# Side-chain swaps in a minibinder against a halobacterial methyltransferase

The target was a methyltransferase family protein from Halobacteria.

Target sequence: MAAETAPTVLDVGCGANKRDPGAIGLDLRAYADVDVVADLDSATGLPFEANRFDEVLAYSVLEHVRDLPQTMAELHRIATPGGTIRGKVPHWRDRNAYVDPTHEQLFDERTFDFWDPTTEHGAMEYFDVEFRVRRARRIRRVQFWKSRPIAFELEVVK

Starting binder sequence: MRKIRFINDDGQIFELELSEEIEKYLEEAAKILKARGEEPEEEDIKYNAVDFAMMNGSTVMKEV

This is the structural model for those sequences.
């Protein structure tokens, strides 16, 4: 019989409903499903110890952070070695990426490569933390004129 | 009858029941995507199911 353990999944920017019912929900605002109220842009970091989560879900949240490199470093810290960061962000070609005044940056399929030293862009070593990009591609959609966000999956290397 | 949880571009979560009509459409959608050289994965299928439901006047329930 497997022992009961604390949740190993964090849902960042979970809003009112967690994507994984068994996850810890984190959001800037105290919605019903939020277990931890915290700000990804906090100078003091997130209220978790290092190597806490096997998986971090980040759906439609990273486009809102002011300091993406700092947020990526915090997600790296709190995730376990070999852990997964998975989510979606709007693609720069889609109108919803730039009409929303709360978006702080644009994303391309190659944006996460900057944290992966095995890629052309990551070889420049701008950042101290390392991910392996397992997937970063646009959604495949019959109605190709609709938004096609980037679905990404990153492995934490440490 | 199976259901999917769909997360839209704004991060909002919906639940959609996959009717027989939607399932039949998804078979055709897969053929179209494969003809374009695109092998659809689970998340792609969810977007296409919601697109069909919206096109046919179905309401996608918004979870808030």
């Amino acid at each position: 019989m497997a022992a009961e353990t604390a949740p190993t999944v964090l849902d960042v920017g979970c809003g009112a409903n967690k994507r994984d019912p068994g996850a810890i929900g984190l959001d800037l605002r105290a919605y019903a499903d939020v277990d931890v109220v915290a700000d990804l842009d906090s100078a003091t970091g997130l209220p978790f110890e290092a190597n806490r989560f096997d998986e971090v879900l980040a759906y439609s949240v990273l486009e809102h952070v002011r300091d993406l490199p700092q947020t990526m470093a915090e997600l790296h810290r709190i995730a376990t070695p070999g852990g997964t960061i998975r989510g979606k962000v709007p693609h720069w070609r889609d109108r919803n990426a730039y009409v929303d005044p709360t978006h702080e940056q644009l994303f391309d399929e190659r944006t996460f490569d900057f944290w992966d030293p095995t890629t052309e862009h990551g070889a420049m070593e701008y950042f101290d933390v390392e991910f392996r990009v397992r997937r970063a591609r646009r959604i495949r959609r019959v109605q190709f004129w609709k938004s096609r966000p980037i679905a990404f999956e990153l492995e934490v290397v440490k | 009858m199976r259901k999917i949880r769909f997360i839209n571009d704004d991060g909002q979560i919906f639940e959609l029941e996959l009717s027989e009509e939607i399932e039949k459409y998804l078979e055709e959608a897969a053929k179209i995507l494969k003809a374009r050289g695109e092998e659809p994965e689970e998340e792609d299928i969810k977007y296409n199911a919601v697109d069909f439901a919206m096109m046919n006047g179905s309401t996608v329930m918004k979870e808030v």

All structures were computed models of the two proteins together, and all outcomes were predictions drawn from them rather than measurements.

## I7Q and G11Q

The swaps I7Q and G11Q were predicted to be tolerated, ranking about level with the start. On the binder's first strand, Ile7 had rested against target Arg19 and Tyr59 and made a backbone hydrogen bond to Lys88. On the second, Gly11 had bonded through its backbone to target Arg19. Both glutamines only grazed the target, which suggested some latitude at this edge. The start remained the running best.

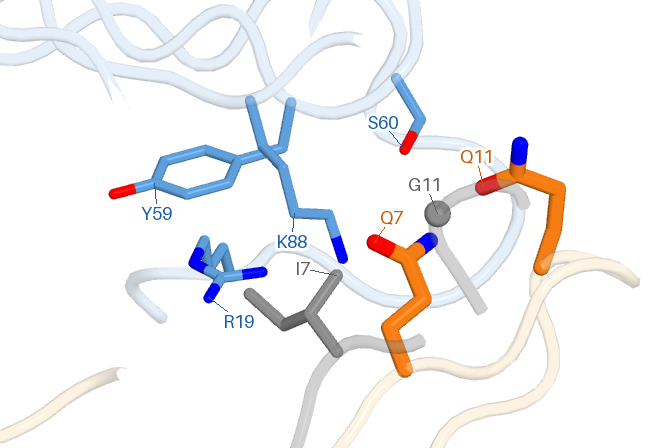
I7Q and G11Q, with old side chains in gray, new ones in orange, and target Arg19, Tyr59, Ser60 and Lys88 in blue. In every panel, a dashed line is a polar contact in that particular model; some don't hold up in repeat predictions, and the text doesn't count them.

## I7V and M55E

With I7V and M55E, predicted affinity was essentially unchanged. The smaller valine lost target Tyr59 but retained the contact with Arg19 and the backbone bond to Lys88. On the binder's second helix, Met55 had scarcely reached target Gln143, whereas glutamate formed a hydrogen bond with it. A small loss and gain may have cancelled, or neither mattered much. Neither swap was kept.

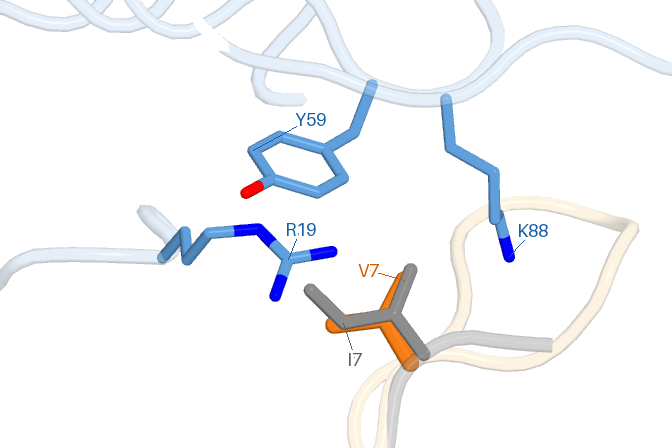
I7V beside target Arg19, Tyr59 and Lys88.

## A30V and M55E

Combining A30V with M55E was predicted to be advantageous. Binder Glu55 again hydrogen-bonded to target Gln143, a carboxylate being a better partner for an amide than methionine is. Position 30, in the binder's first helix, made no lasting target contact as alanine or valine. Since M55E had also appeared in a neutral variant, the new bond alone did not explain the gain. Both swaps entered the running best.

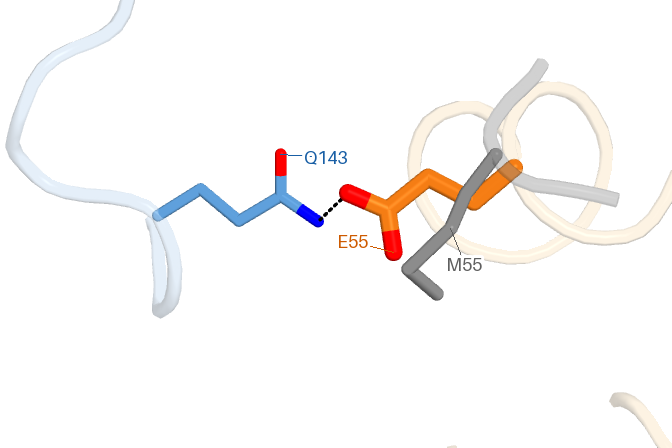
M55E beside target Gln143.

## E41D and D51E

The variant carrying E41D and D51E ranked far lower than the running best. In the loop between the binder's helices, Glu41 had formed salt bridges with target Arg135, Arg137 and Arg140, and the shorter aspartate missed Arg140. On the second helix, Asp51 had bridged target Arg141 and Lys146. The longer Glu51 kept Arg141 and hydrogen-bonded to Gln143, but Lys146 passed to binder Glu55, and binder Tyr47 came away from Arg141. Both swaps preserved charge, so geometry was the likely problem.

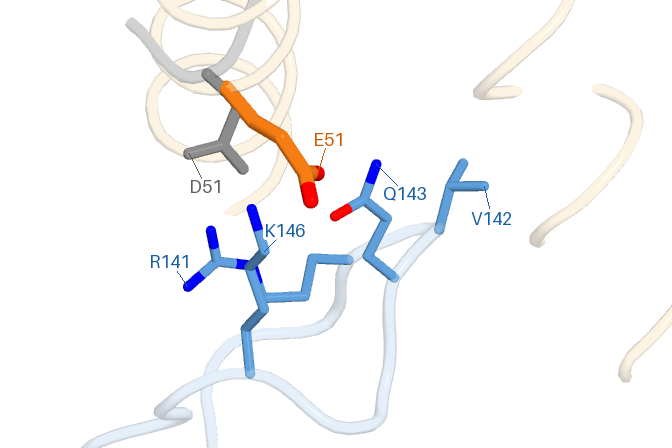
D51E with target Arg141, Val142, Gln143 and Lys146.

## I7T and E41D

Together, I7T and E41D were expected to reduce affinity. Threonine hydrogen-bonded to target Arg19 but gave up isoleucine's packing against Arg19, Tyr59 and Lys88, along with the backbone bond to Lys88. Binder Asp41 again fell short of target Arg140, and binder Glu55 lost its bond to Gln143. Glutamine had been tolerated at position 7, so polarity there was not a sufficient explanation.

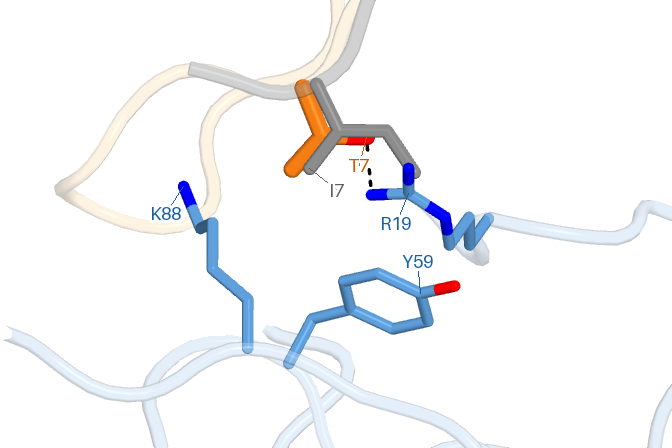
I7T with target Arg19, Tyr59 and Lys88.

## E41D and K62E

Predicted affinity was lower with E41D and K62E. Binder Asp41 held target Arg135 and Arg137 without Arg140, while position 62, on the binder's third strand, had no stable target contact with either charge. The missing bridge was the only evident interface change, but the charge reversal could have acted through the binder's own fold, leaving the cause unsettled.

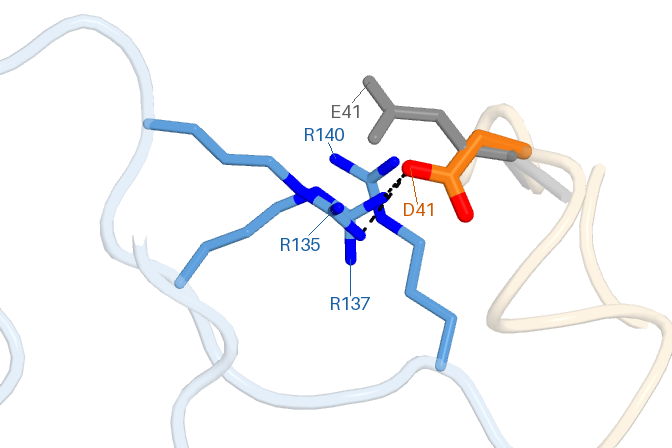
E41D among target Arg135, Arg137 and Arg140.

## R5A and D51E

R5A with D51E was predicted to be severely damaging. Alanine removed the hydrogen bond from Arg5, on the binder's first strand, to the backbone of target Arg19. This time binder Glu51 kept the bridges to target Arg141 and Lys146, yet binder Leu33 and Glu41 lost contacts with Arg140, and binder Ile13 left Asn17. D51E had now accompanied two large drops, suggesting that its extra methylene disturbed the binder's seating, though it was never tested alone.

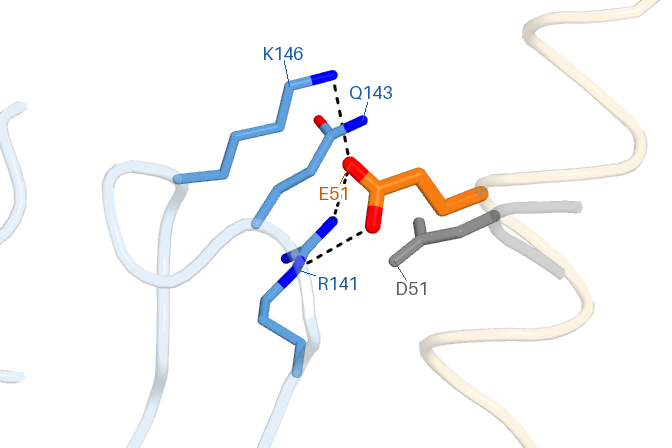
D51E with target Arg141, Gln143 and Lys146.

## I32V and D44E

By the model, I32V and D44E made the design much less likely to bind. On the first helix, Val32 lay against target Val142 as isoleucine had. On the second, Asp44 had bridged target Arg137 and Arg140 while hydrogen-bonding to the Arg140 backbone. Glutamate kept Arg140 and touched Ile139, but Arg137 paired with binder Glu38 instead. Farther off, binder Ile7, Asp9 and Gly11 lost contacts with target Tyr59, Pro149 and Arg19, respectively, as though the binder had shifted.

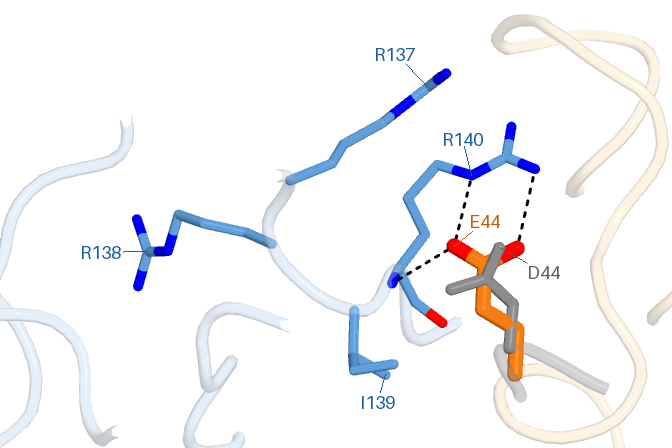
D44E with target Arg137, Arg138, Ile139 and Arg140.

## I7V and D44E

Pairing I7V with D44E gave a far lower predicted affinity. Binder Val7 touched only target Arg19. Binder Glu44 retained the bridges to Arg137 and Arg140 and again pressed against Ile139, while binder Asp9 and Gly11 again lost target Pro149 and Arg19. Because I7V had been tolerated earlier, D44E was the stronger suspect. A longer acid could apparently satisfy its neighbours while pulling distant contacts out of register.

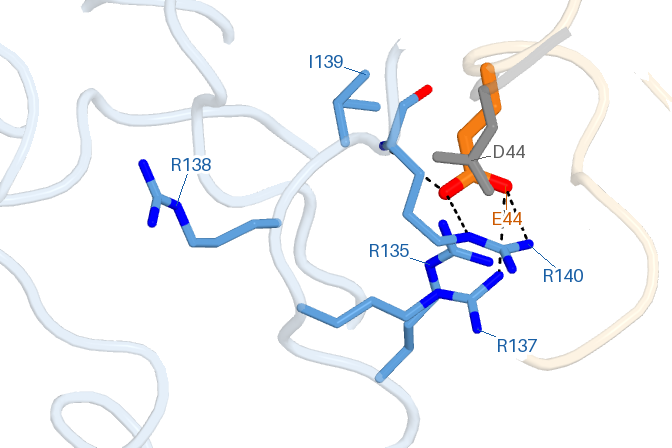
D44E with target Arg135, Arg137, Arg138, Ile139 and Arg140.

## R5D and E55T

The R5D and E55T variant ranked lower. Binder Asp5 lost the bond to the backbone of target Arg19, consistent with a carboxylate's inability to donate hydrogen bonds as arginine does. Binder Thr55 still bonded to target Gln143, though it removed a negative charge near a basic stretch of the target. Either change could have contributed.

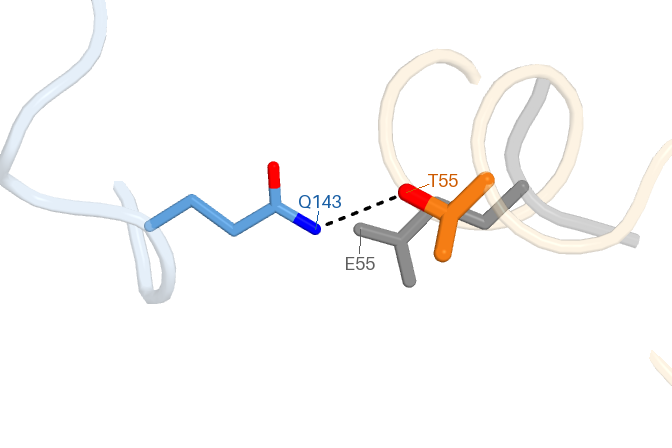
E55T beside target Gln143.

## N8T and Y47M

N8T and Y47M were expected to reduce affinity sharply. On the binder's second helix, Tyr47 had lain against target Ile139, Arg141 and Pro149 and hydrogen-bonded to Lys88. Methionine, lacking the ring and hydroxyl, kept only Ile139 and Arg141. On the first strand, Asn8 had merely brushed target Ser60 and Lys88, and threonine made no lasting contact. Backbone bonds from binder Ile7 to Lys88 and Gly11 to Arg19 also disappeared. Losing the tyrosine seemed the likelier cause, although Thr8 might have distorted the strand.

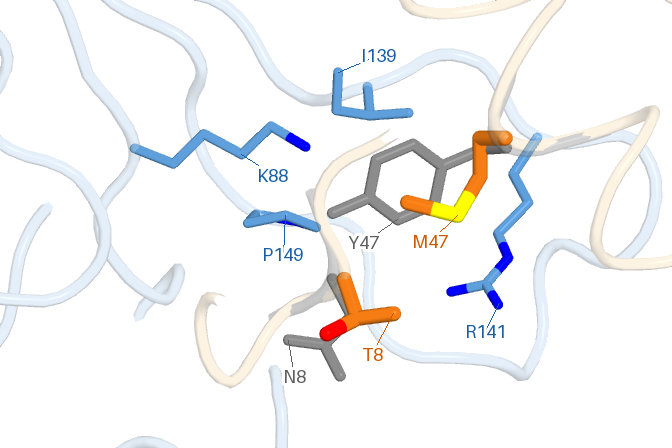
Y47M and N8T with target Lys88, Ile139, Arg141 and Pro149.

## G11E and Y47W

G11E with Y47W was predicted to be damaging. Tryptophan preserved tyrosine's packing but leaned on target Lys88 without hydrogen-bonding to it. Binder Glu11 lost glycine's backbone bonds to target Arg19 and Ser60 and only skimmed Cys14 and Asn17. Binder Ile7 and Asp9 also lost their backbone bonds to the target. Aromatic packing at position 47 seemed insufficient to hold this region together, at least alongside Glu11.

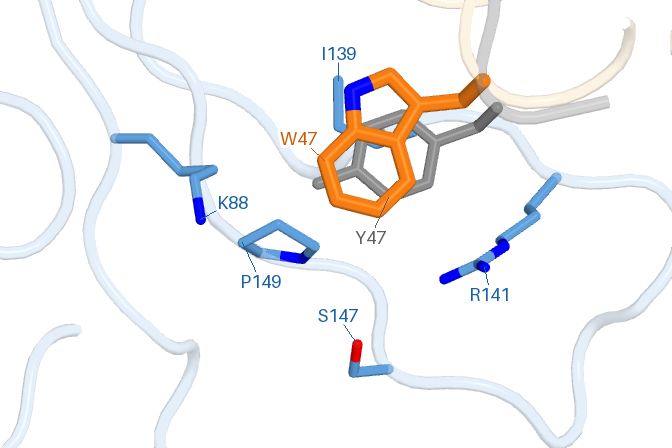
Y47W with target Lys88, Ile139, Arg141, Ser147 and Pro149.

## E39Q and E41Q

With E39Q and E41Q, the design was less likely to bind, by the model. Both binder loop residues disengaged: position 39 lost its backbone bond to target Arg140, and position 41 its bridges to Arg135, Arg137 and Arg140. Glutamine is nearly the size of glutamate but neutral, so this arginine cluster appeared to favor negative charge.

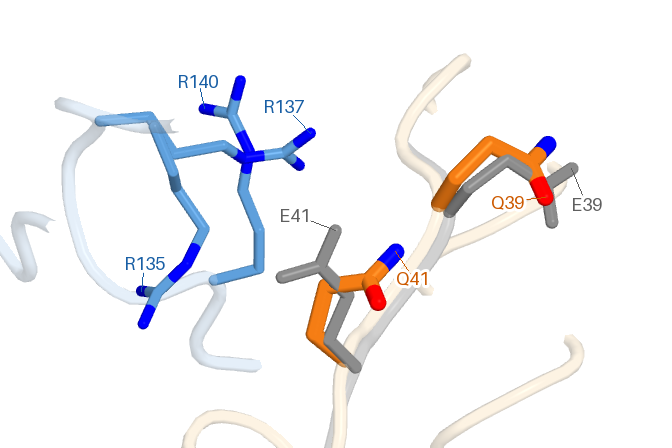
E41Q and E39Q with target Arg135, Arg137 and Arg140.

## R5E and D44Y

The swaps R5E and D44Y ranked far lower. The binder could not be placed reliably, so no new contacts could be read. Binder Arg5 had bonded to the backbone of target Arg19, and Asp44 had fitted against Arg137 and Arg140. Reversing the first charge and replacing the second with a bulky ring plausibly upset both regions.

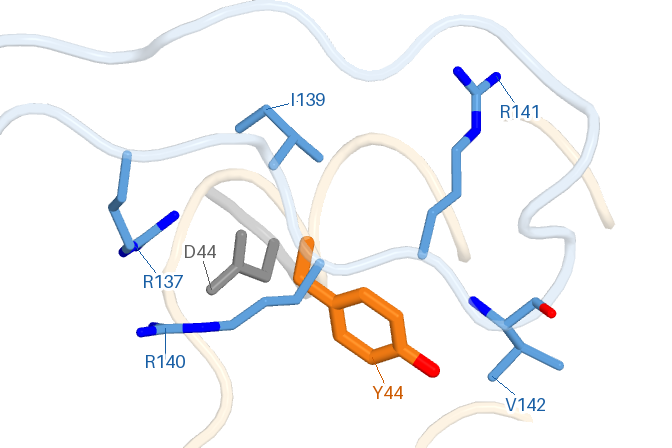
D44Y laid onto the earlier design's pose, with target Arg137, Ile139, Arg140, Arg141 and Val142.

## I7L and E41S

Predicted affinity was lower for I7L with E41S. Leucine preserved most of isoleucine's contacts, losing only the packing against target Lys88. Serine replaced the salt bridges of binder Glu41 with a hydrogen bond to target Arg137. Binder Asp44 also lost its bridge to Arg140, and binder Asp9 left Pro149. As with glutamine, removing the charge at position 41 was the more plausible cost.

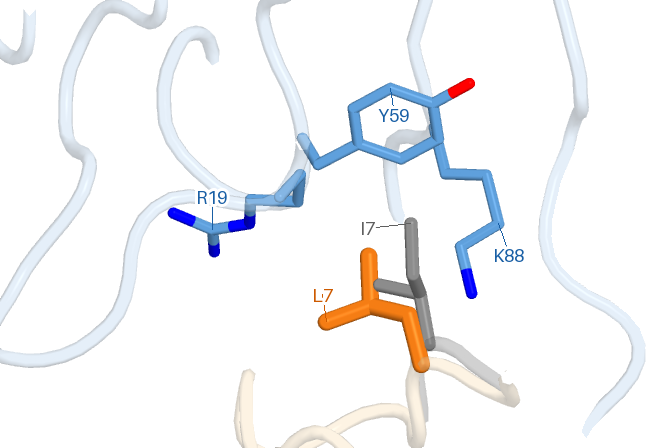
I7L with target Arg19, Tyr59 and Lys88.

## E41D and K46A

E41D together with K46A was expected to enhance affinity, and both swaps joined the running best. Binder Asp41 bridged target Arg135 and Arg137 but not Arg140, as before. Position 46, on the second helix, had no persistent target contact as lysine or alanine. Nearby, however, binder Glu43 gained a bridge to target Arg135 and packing against Lys88, while binder Ile7 left Arg19.

Every earlier variant containing E41D had ranked lower, which pointed to K46A or the combination. Removing a lysine one helical turn from Glu43 may have freed that acid, or made the binder more compatible with a positively charged surface.

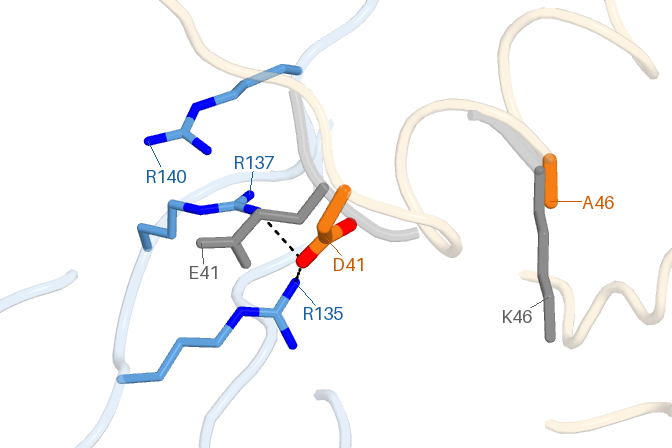
E41D and K46A with target Arg135, Arg137 and Arg140.

## The design with A30V, E41D, K46A and M55E

This last variant was the overall best. It ranked far higher than the start, and its interface was predicted with confidence.

Final binder sequence: MRKIRFINDDGQIFELELSEEIEKYLEEAVKILKARGEEPDEEDIAYNAVDFAMENGSTVMKEV

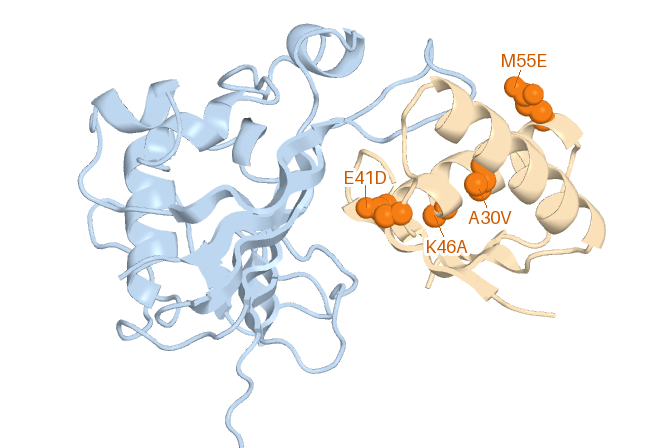
The whole final complex, with the target pale blue, the binder pale orange, and the side chains changed by A30V, E41D, K46A and M55E as orange spheres.

## What this target wants from a binder

The predictions favored an acidic loop and helix facing the target's basic stretch from Arg135 to Lys146. In the final model, binder Asp41 paired with target Arg135 and Arg137, Glu43 with Lys88 and Arg135, Asp44 with Arg137, Asp51 with Arg141 and Lys146, and Glu55 with Gln143 and Lys146. Swaps always came in pairs, so individual preferences remained inferences, but the short aspartate looked best at positions 44 and 51, while position 41 could carry either acid, depending on context.

Tyrosine was favored at binder position 47, offering a ring to target Ile139, Arg141 and Pro149 and a hydroxyl to Lys88. Arginine was favored at position 5, beside the backbone of target Arg19. Binder Ile32 and Leu33 supplied hydrophobic cover for target Val142, and binder Asp9, Arg36 and Asn48 added hydrogen bonds, though of these only Ile32 was varied. Binder positions 7 and 11 allowed some change without any predicted gain, and Val30 and Ala46 accompanied improvements without steady target contact.

The predictions argued against lengthening binder Asp44 or Asp51, neutralizing position 41, or replacing Tyr47 or Arg5.